A phenylalanine stands out from a helix of the target, a bacterial toxin of the RelE/ParE family (type II toxin-antitoxin system). Around it, the site mixes hydrophobic and charged side chains and extends onto neighbouring strands. The binder is a helical minibinder of 88 residues.

Target: MAYRVDISIPALADAEDAYFWVKHHSPTTAGDWYEGLLSAINSLENSPLRCPLAPENADVTLEVRQLLYGKRQQQYRVLFGIEYDDEAGEQIVRVYRIWHSARRKATAEDIKEGHVKQGP

Starting design: NPDYEDEEARRQVLRVFLRHQAKRGGRGLIWKLREYPGDVEPLIELMIEEIDEILESGELSEREIRNYERLKRALERVLEEKRRARRR

Structure prediction before any mutation:
Amino acid sequence: MAYRVDISIPALADAEDAYFWVKHHSPTTAGDWYEGLLSAINSLENSPLRCPLAPENADVTLEVRQLLYGKRQQQYRVLFGIEYDDEAGEQIVRVYRIWHSARRKATAEDIKEGHVKQGP
Amino acid sequence: NPDYEDEEARRQVLRVFLRHQAKRGGRGLIWKLREYPGDVEPLIELMIEEIDEILESGELSEREIRNYERLKRALERVLEEKRRARRR
């Protein structure tokens, strides 16, 4: 079953920050690294359940999974959830945040920013 | 200068992201931009500007051109909706 992969606005900003961090440390490879990041995220359209629950699940009500991308000091955690879009009738992978593996655990508020569905 | 290099690098990152979005239809992006409560107009404007530069490059297939044009039109609609809402 294929899922629509949606990247939240906070996650898009996170991806840009990740690129600049990698570029600072590995300038000649950062472009290819970023292409790989986006390709890895898009791969979640298939079998997203292969990714384990994130440690954040202990503190949030949403089921949060993580995809690890990159190696050593360039490893990032793609934090995402699986949702059903009732209006479109679709299964969705919603990417909440993209944080370096050494960064603190995300809070419920951090995840909520990436989950936001705000209507009037 | 450092600010110029950072800006060009940001545009390159955005270019890669937009290519992935155009290829996949961009529906999630459009929906998210429309619903986001903060000011995303500068981001949408930058996306449109970047798509225009991509379209001017001259190295796109007909399918790629159609994909980018479709994404641009959707972004322009969201931008217009945001601008109208602010004028009230």

All structures and binding changes here come from a computer model assessing predicted interfaces, and none is measured. Each candidate is compared with the working design, the best so far. Replacements are always in the binder.

## Candidate 1

What follows from F to L at position 17 with L to K at position 33?

Prediction: Computed binding goes down sharply. Binder F17 rests on target L12, and binder L33 grazes target I9. With a ring removed and a charge added, no reliable pose emerges, and either could be responsible. The starting design stays.

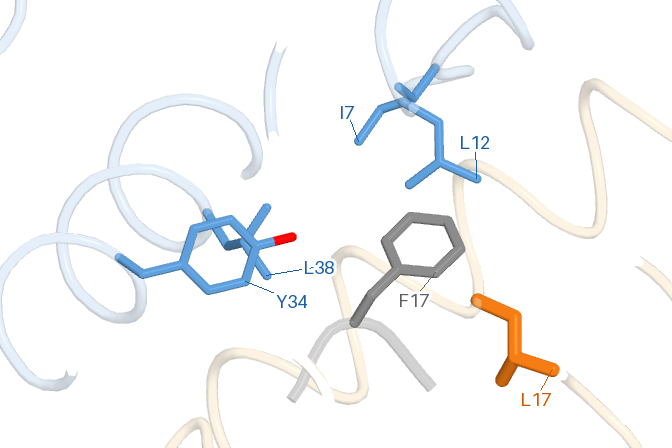
F to L at position 17, overlaid on the earlier pose near target I7, L12, Y34 and L38, with the old side chain gray, the new one orange and target residues blue. These views use one predicted model apiece and draw its polar contacts as dashes; only those that persist from model to model count as bonds in the text.

## Candidate 2

How does the design take V to N at position 16 and G to Y at position 28?

Prediction: Predicted affinity is far lower. Binder V16 lies against target Y34 and E35, while binder G28 skims target R4 and D6. The model cannot place the candidate confidently, perhaps because a hydrophobic contact turns polar or a ring crowds the glycine's space. Neither is kept.

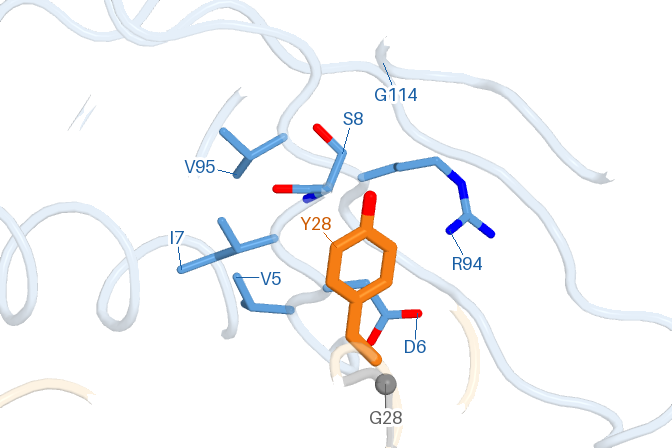
G to Y at position 28, overlaid on the earlier pose near target V5, D6, I7 and R94.

## Candidate 3

What does W to Y at position 31 do?

Prediction: Computed binding goes up greatly. The tryptophan, on the binder's second helix, has no steady target contact, whereas the tyrosine lies against target R4. Binder R27 now also packs against R4, binder K32 meets target D6, and binder E35 forms a salt bridge with target R94. The smaller ring probably lets this helix settle onto the strands. This becomes the working design.

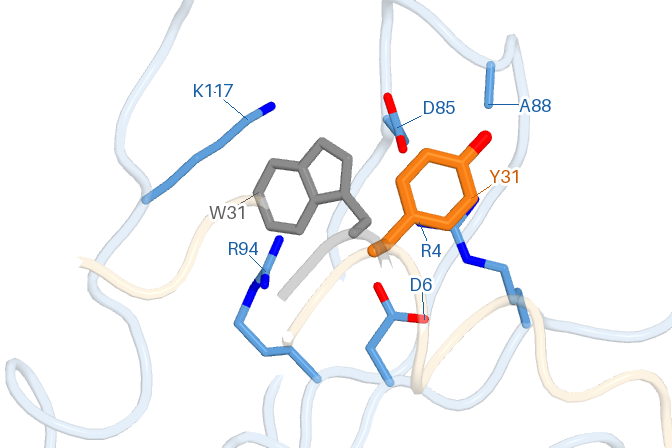
W to Y at position 31, with target R4, D6 and R94.

## Candidate 4

What about V to R at position 13?

Prediction: Predicted affinity is much lower. Binder V13, on the first helix, nestles against target Y19 and Y34. With arginine there is no dependable pose, suggesting that this aromatic patch poorly accommodates a long, charged side chain. Valine stays.

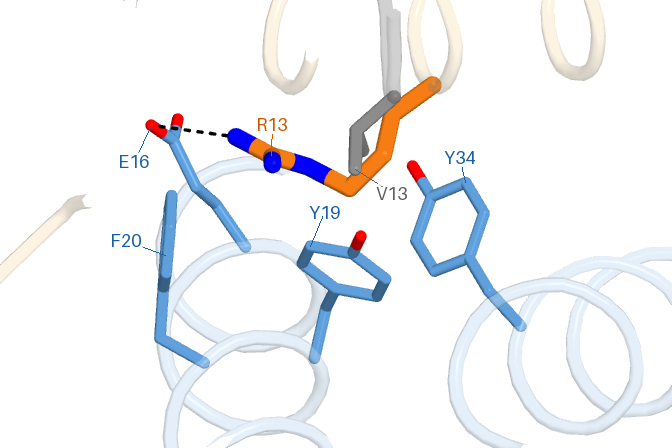
V to R at position 13, with target E16, Y19, F20 and Y34.

## Candidate 5

Where do R to N at position 24 and L to I at position 33 lead?

Prediction: Computed binding goes down steeply. Binder R24 touches target N42 and pairs with target E45; the shorter, neutral asparagine only brushes N42. Binder L33 packs against target I9 in the working design, but isoleucine hardly reaches it. Either loss may matter, despite a new contact between binder H20 and target S39. Both replacements are dropped.

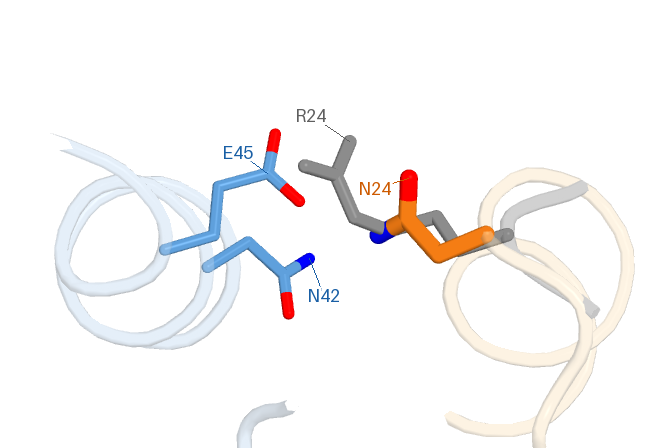
R to N at position 24, with target N42 and E45.

## Candidate 6

What happens with Y to I at position 31 and M to I at position 47?

Prediction: Predicted affinity is far lower. Isoleucine 31 scarcely touches target R4, and binder E35 loses its bridge to target R94, although binder K32 gains bonds to target D6 and the I7 backbone. Position 47 loses only a faint contact with target L12. The missing ring is a plausible cause, though not an isolated one. The pair is discarded.

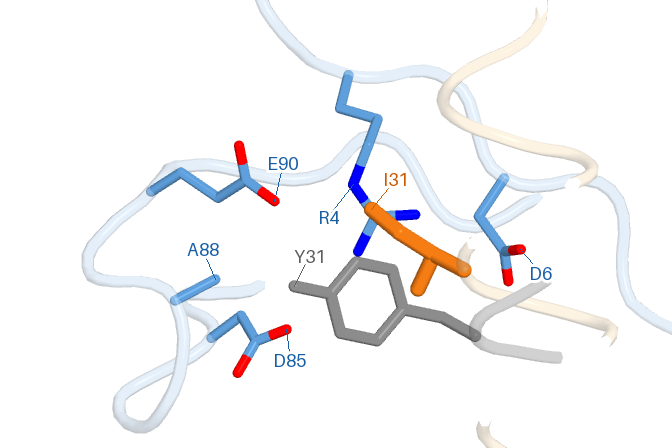
Y to I at position 31, with target R4, D6 and A88.

## Candidate 7

How do V to I at position 13 and V to D at position 16 fare?

Prediction: Computed binding goes down heavily. Both valines contact target Y34, and the candidate has no trustworthy pose. Aspartate may be repelled by target E35, or the branched isoleucine may fit awkwardly. Both valines remain.

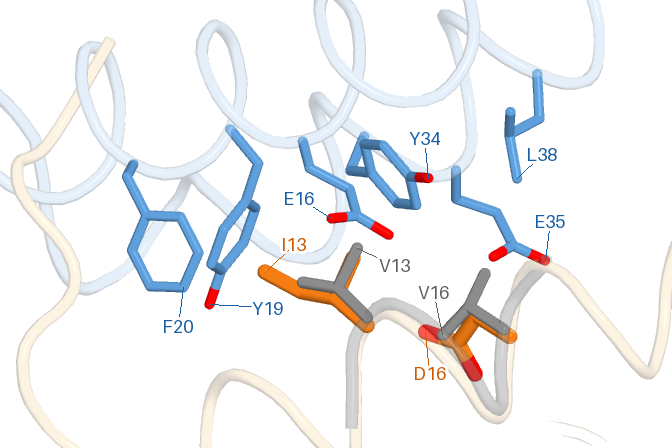
V to I at position 13 and V to D at position 16, overlaid on the earlier pose near target Y19, Y34 and E35.

## Candidate 8

And R to Q at position 27 with Y to Q at position 36?

Prediction: Predicted affinity is much lower. Binder R27 bridges to target E90 and lies against target R4 despite their like charges; glutamine loses the bridge and most of that packing. In the binder's loop, Y36 covers target I9, which glutamine only grazes. Two contacts fade together, so the cost cannot be divided. Neither is retained.

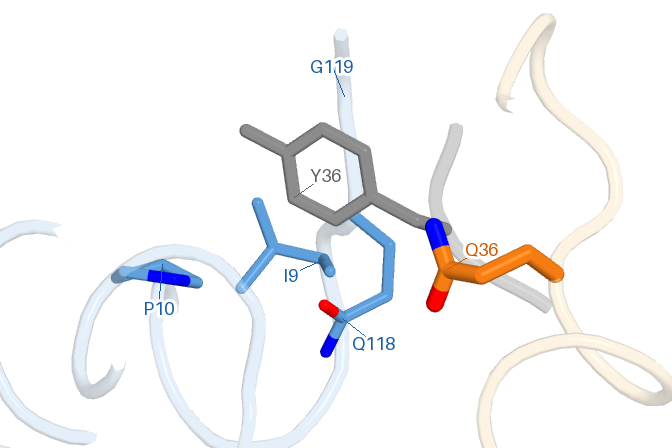
Y to Q at position 36, with target I9, P10 and Q118.

## Candidate 9

What comes of H to F at position 20 and K to V at position 32?

Prediction: Computed binding goes up. Phenylalanine gives up the histidine's hydrogen bonds to target E35 and N42 but packs across target L38, S39 and N42. Valine keeps the lysine's contacts with target D6, I7 and S8, adds I9, and removes a positive charge near target R94. Better packing or less repulsion may outweigh the losses, which include binder R24's bridge to target E45. Both replacements enter the working design.

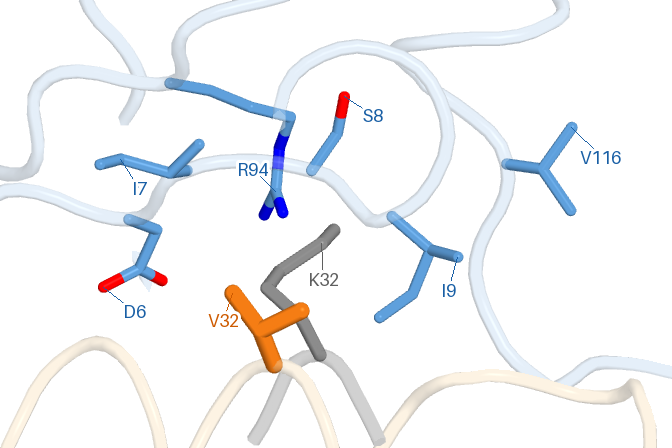
K to V at position 32, with target D6, I7, S8, I9 and R94.

## Candidate 10

What is the effect of F to V at position 20 and Y to F at position 31?

Prediction: Predicted affinity is about the same. Valine 20 touches only target L38, while phenylalanine 31 keeps the tyrosine's contacts with target R4 and A88, suggesting that the hydroxyl is dispensable. Binder R24 regains its bridge to target E45 as binder R10 loses one to target E16. The working design stands.

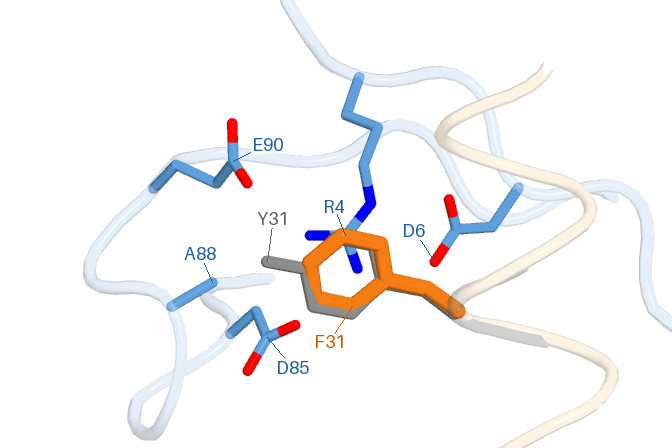
Y to F at position 31, with target R4 and A88.

## Candidate 11

How about R to G at position 10 and R to Q at position 27?

Prediction: Computed binding goes down. Binder R10 pairs with target E16 and leans on target F20; glycine hardly touches either and may also loosen the helix. Glutamine 27 again gives up the bridge to target E90. Both arginines stay.

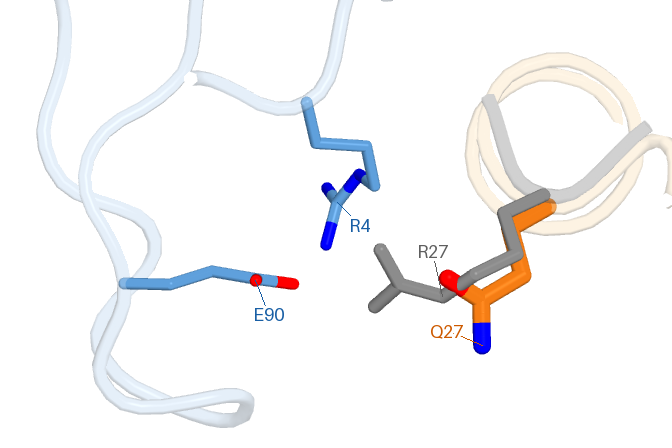
R to Q at position 27, with target R4 and E90.

## Candidate 12

What do F to W at position 17 and K to M at position 82 bring?

Prediction: Predicted affinity is lower. Tryptophan keeps the phenylalanine's contacts with target L12 and L38 and adds target I7, while neither residue at position 82 steadily touches the target. The contacts do not explain the decline. The candidate is set aside.

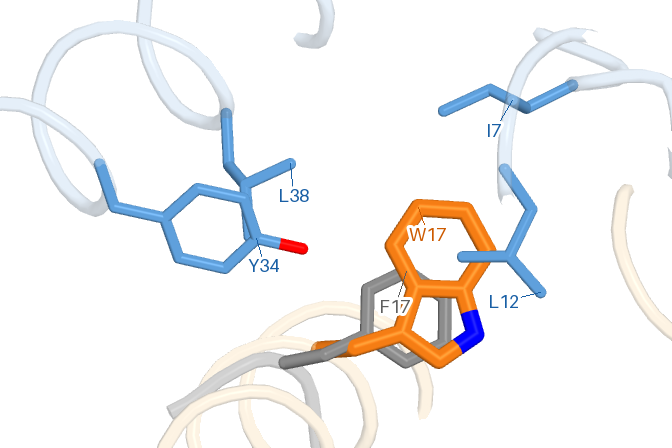
F to W at position 17, with target I7, L12, Y34 and L38.

## Candidate 13

What results from V to I at position 13 and G to V at position 28?

Prediction: Computed binding goes down sharply. Binder V13 meets target E16, Y19 and Y34, and binder G28 skims target R4, V5 and D6. No convincing pose remains. Isoleucine's shape or crowding by valine could explain this, but neither is tested alone. Neither carries forward.

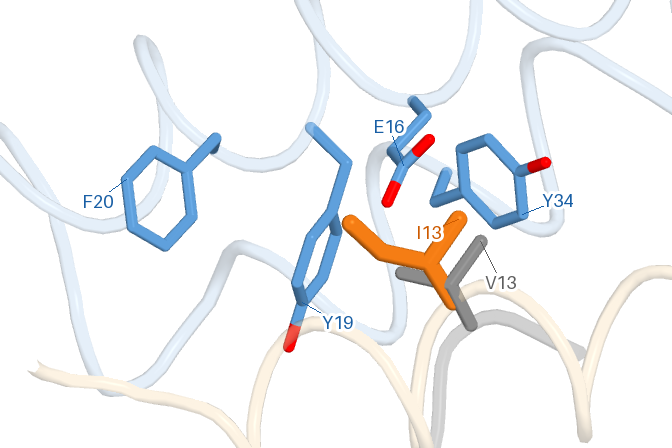
V to I at position 13, with target E16, Y19, F20 and Y34.

## Candidate 14

How does G to N at position 28 with Y to Q at position 36 compare?

Prediction: Predicted affinity is lower. Asparagine packs against target R4, V5 and D6, which glycine only skims, and hydrogen-bonds to the V5 backbone. Glutamine 36 still contacts target I9, but binder R10 loses its bridge to target E16. Extra contacts evidently do not guarantee a better modelled interface. Both replacements are left behind.

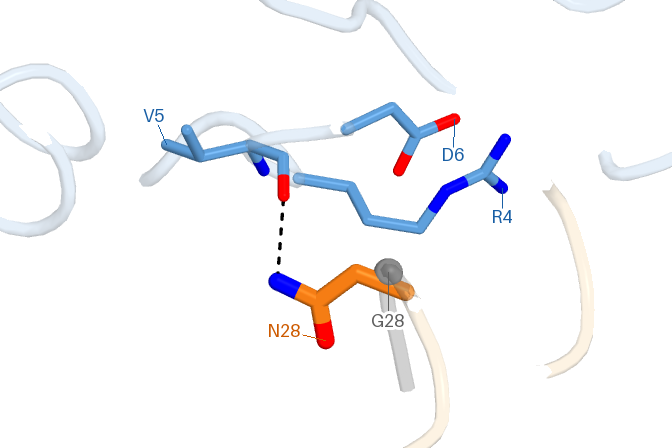
G to N at position 28, with target R4, V5 and D6.

## Candidate 15

What does L to K at position 33 do alone?

Prediction: Computed binding goes down greatly. Leucine only brushes target I9; with lysine the pose shifts and this position grazes target V116. New contacts appear, but binder R10 leaves target E16 and F20. Leucine may help hold the binder's own helices in place. It stays.

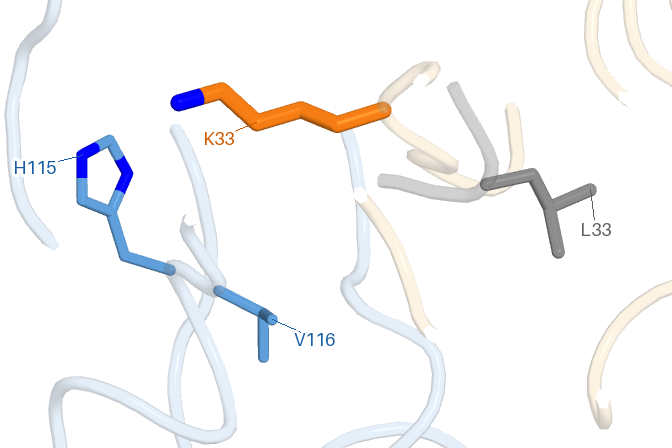
L to K at position 33 near target H115 and V116, with the old binder overlaid on the new pose.

## Candidate 16

What follows from F to E at position 20 and E to S at position 35?

Prediction: Computed binding holds roughly level. Glutamate 20 keeps target L38 but loses S39 and N42. Serine 35 gives up contacts with target K117 and Q118, yet removes a negative charge near target D85. That relief, and binder R24's restored bridge to target E45, may offset the losses. The working design is unchanged.

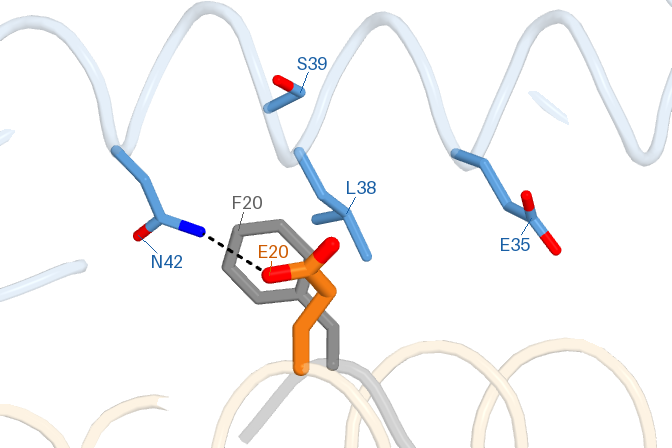
F to E at position 20, with target E35, L38, S39 and N42.

## Candidate 17

Where do A to I at position 9 and V to L at position 13 take the design?

Prediction: Predicted affinity is higher. Alanine touches only target F20, while isoleucine spans target Y19, F20 and K23. Leucine keeps the valine's contacts with target E16, Y19 and Y34, and binder D6 now meets target F20. Fuller coverage of the aromatic patch is a likely reason, with the credit unassigned between the two. Both join the working design.

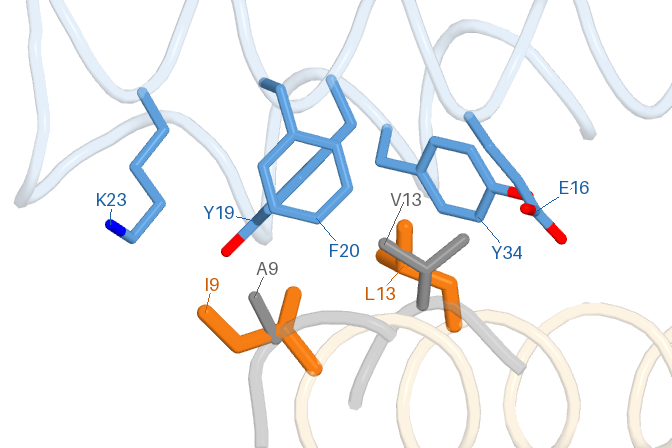
A to I at position 9 and V to L at position 13, with target E16, Y19, F20, K23 and Y34.

## Candidate 18

What happens with V to I at position 16 and R to T at position 34?

Prediction: Predicted affinity is essentially unchanged. Isoleucine contacts target Y34 and E35 just as valine does, and threonine loses only the arginine's faint touch on target Q118. Binder E35 loses both its bridge to target R94 and its proximity to the like-charged target D85, which may cancel out. Neither replacement is adopted.

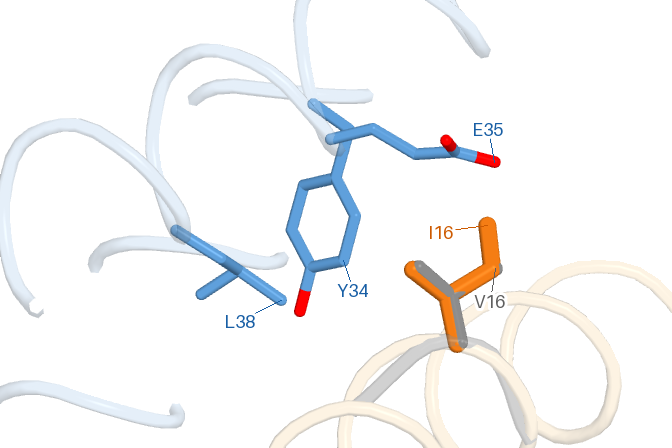
V to I at position 16, with target Y34, E35 and L38.

## The resulting design

Candidate 17 is the best overall, with a confidently modelled interface and predicted affinity far higher than at the start. It carries A to I at position 9, V to L at position 13, H to F at position 20, W to Y at position 31 and K to V at position 32.

Final design: NPDYEDEEIRRQLLRVFLRFQAKRGGRGLIYVLREYPGDVEPLIELMIEEIDEILESGELSEREIRNYERLKRALERVLEEKRRARRR

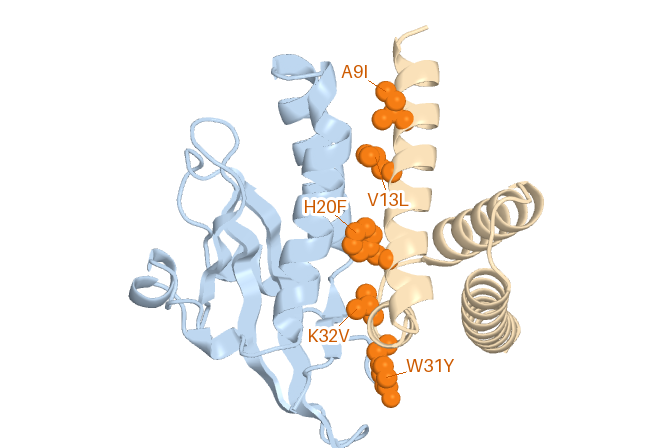
The final complex, with the target pale blue, the binder pale orange and side chains that differ from the start as orange spheres.

## What this target wants

On the binder's first helix, the predictions favor hydrophobic side chains: I9 and L13 over target Y19, F20 and Y34, valine or isoleucine at 16, and F17 against target L12 and L38. Position 20 appears tolerant, since candidates with valine or glutamate there fare about as well as phenylalanine.

On the second helix, they favor tyrosine or phenylalanine at 31 against target R4, an uncharged valine at 32 near target R94, glycine at 28 and leucine at 33. The favored designs also keep binder Y36 on target I9, and binder R10, R24 and R27 within reach of target E16, E45 and E90, respectively.

The clearest things to avoid, each tested alone, are arginine at 13, tryptophan at 31 and lysine at 33. Isoleucine at 13, polar residues at 16 and any side chain tried at 28 also accompany lower predicted affinity, but only in pairs of replacements, so those warnings are less certain.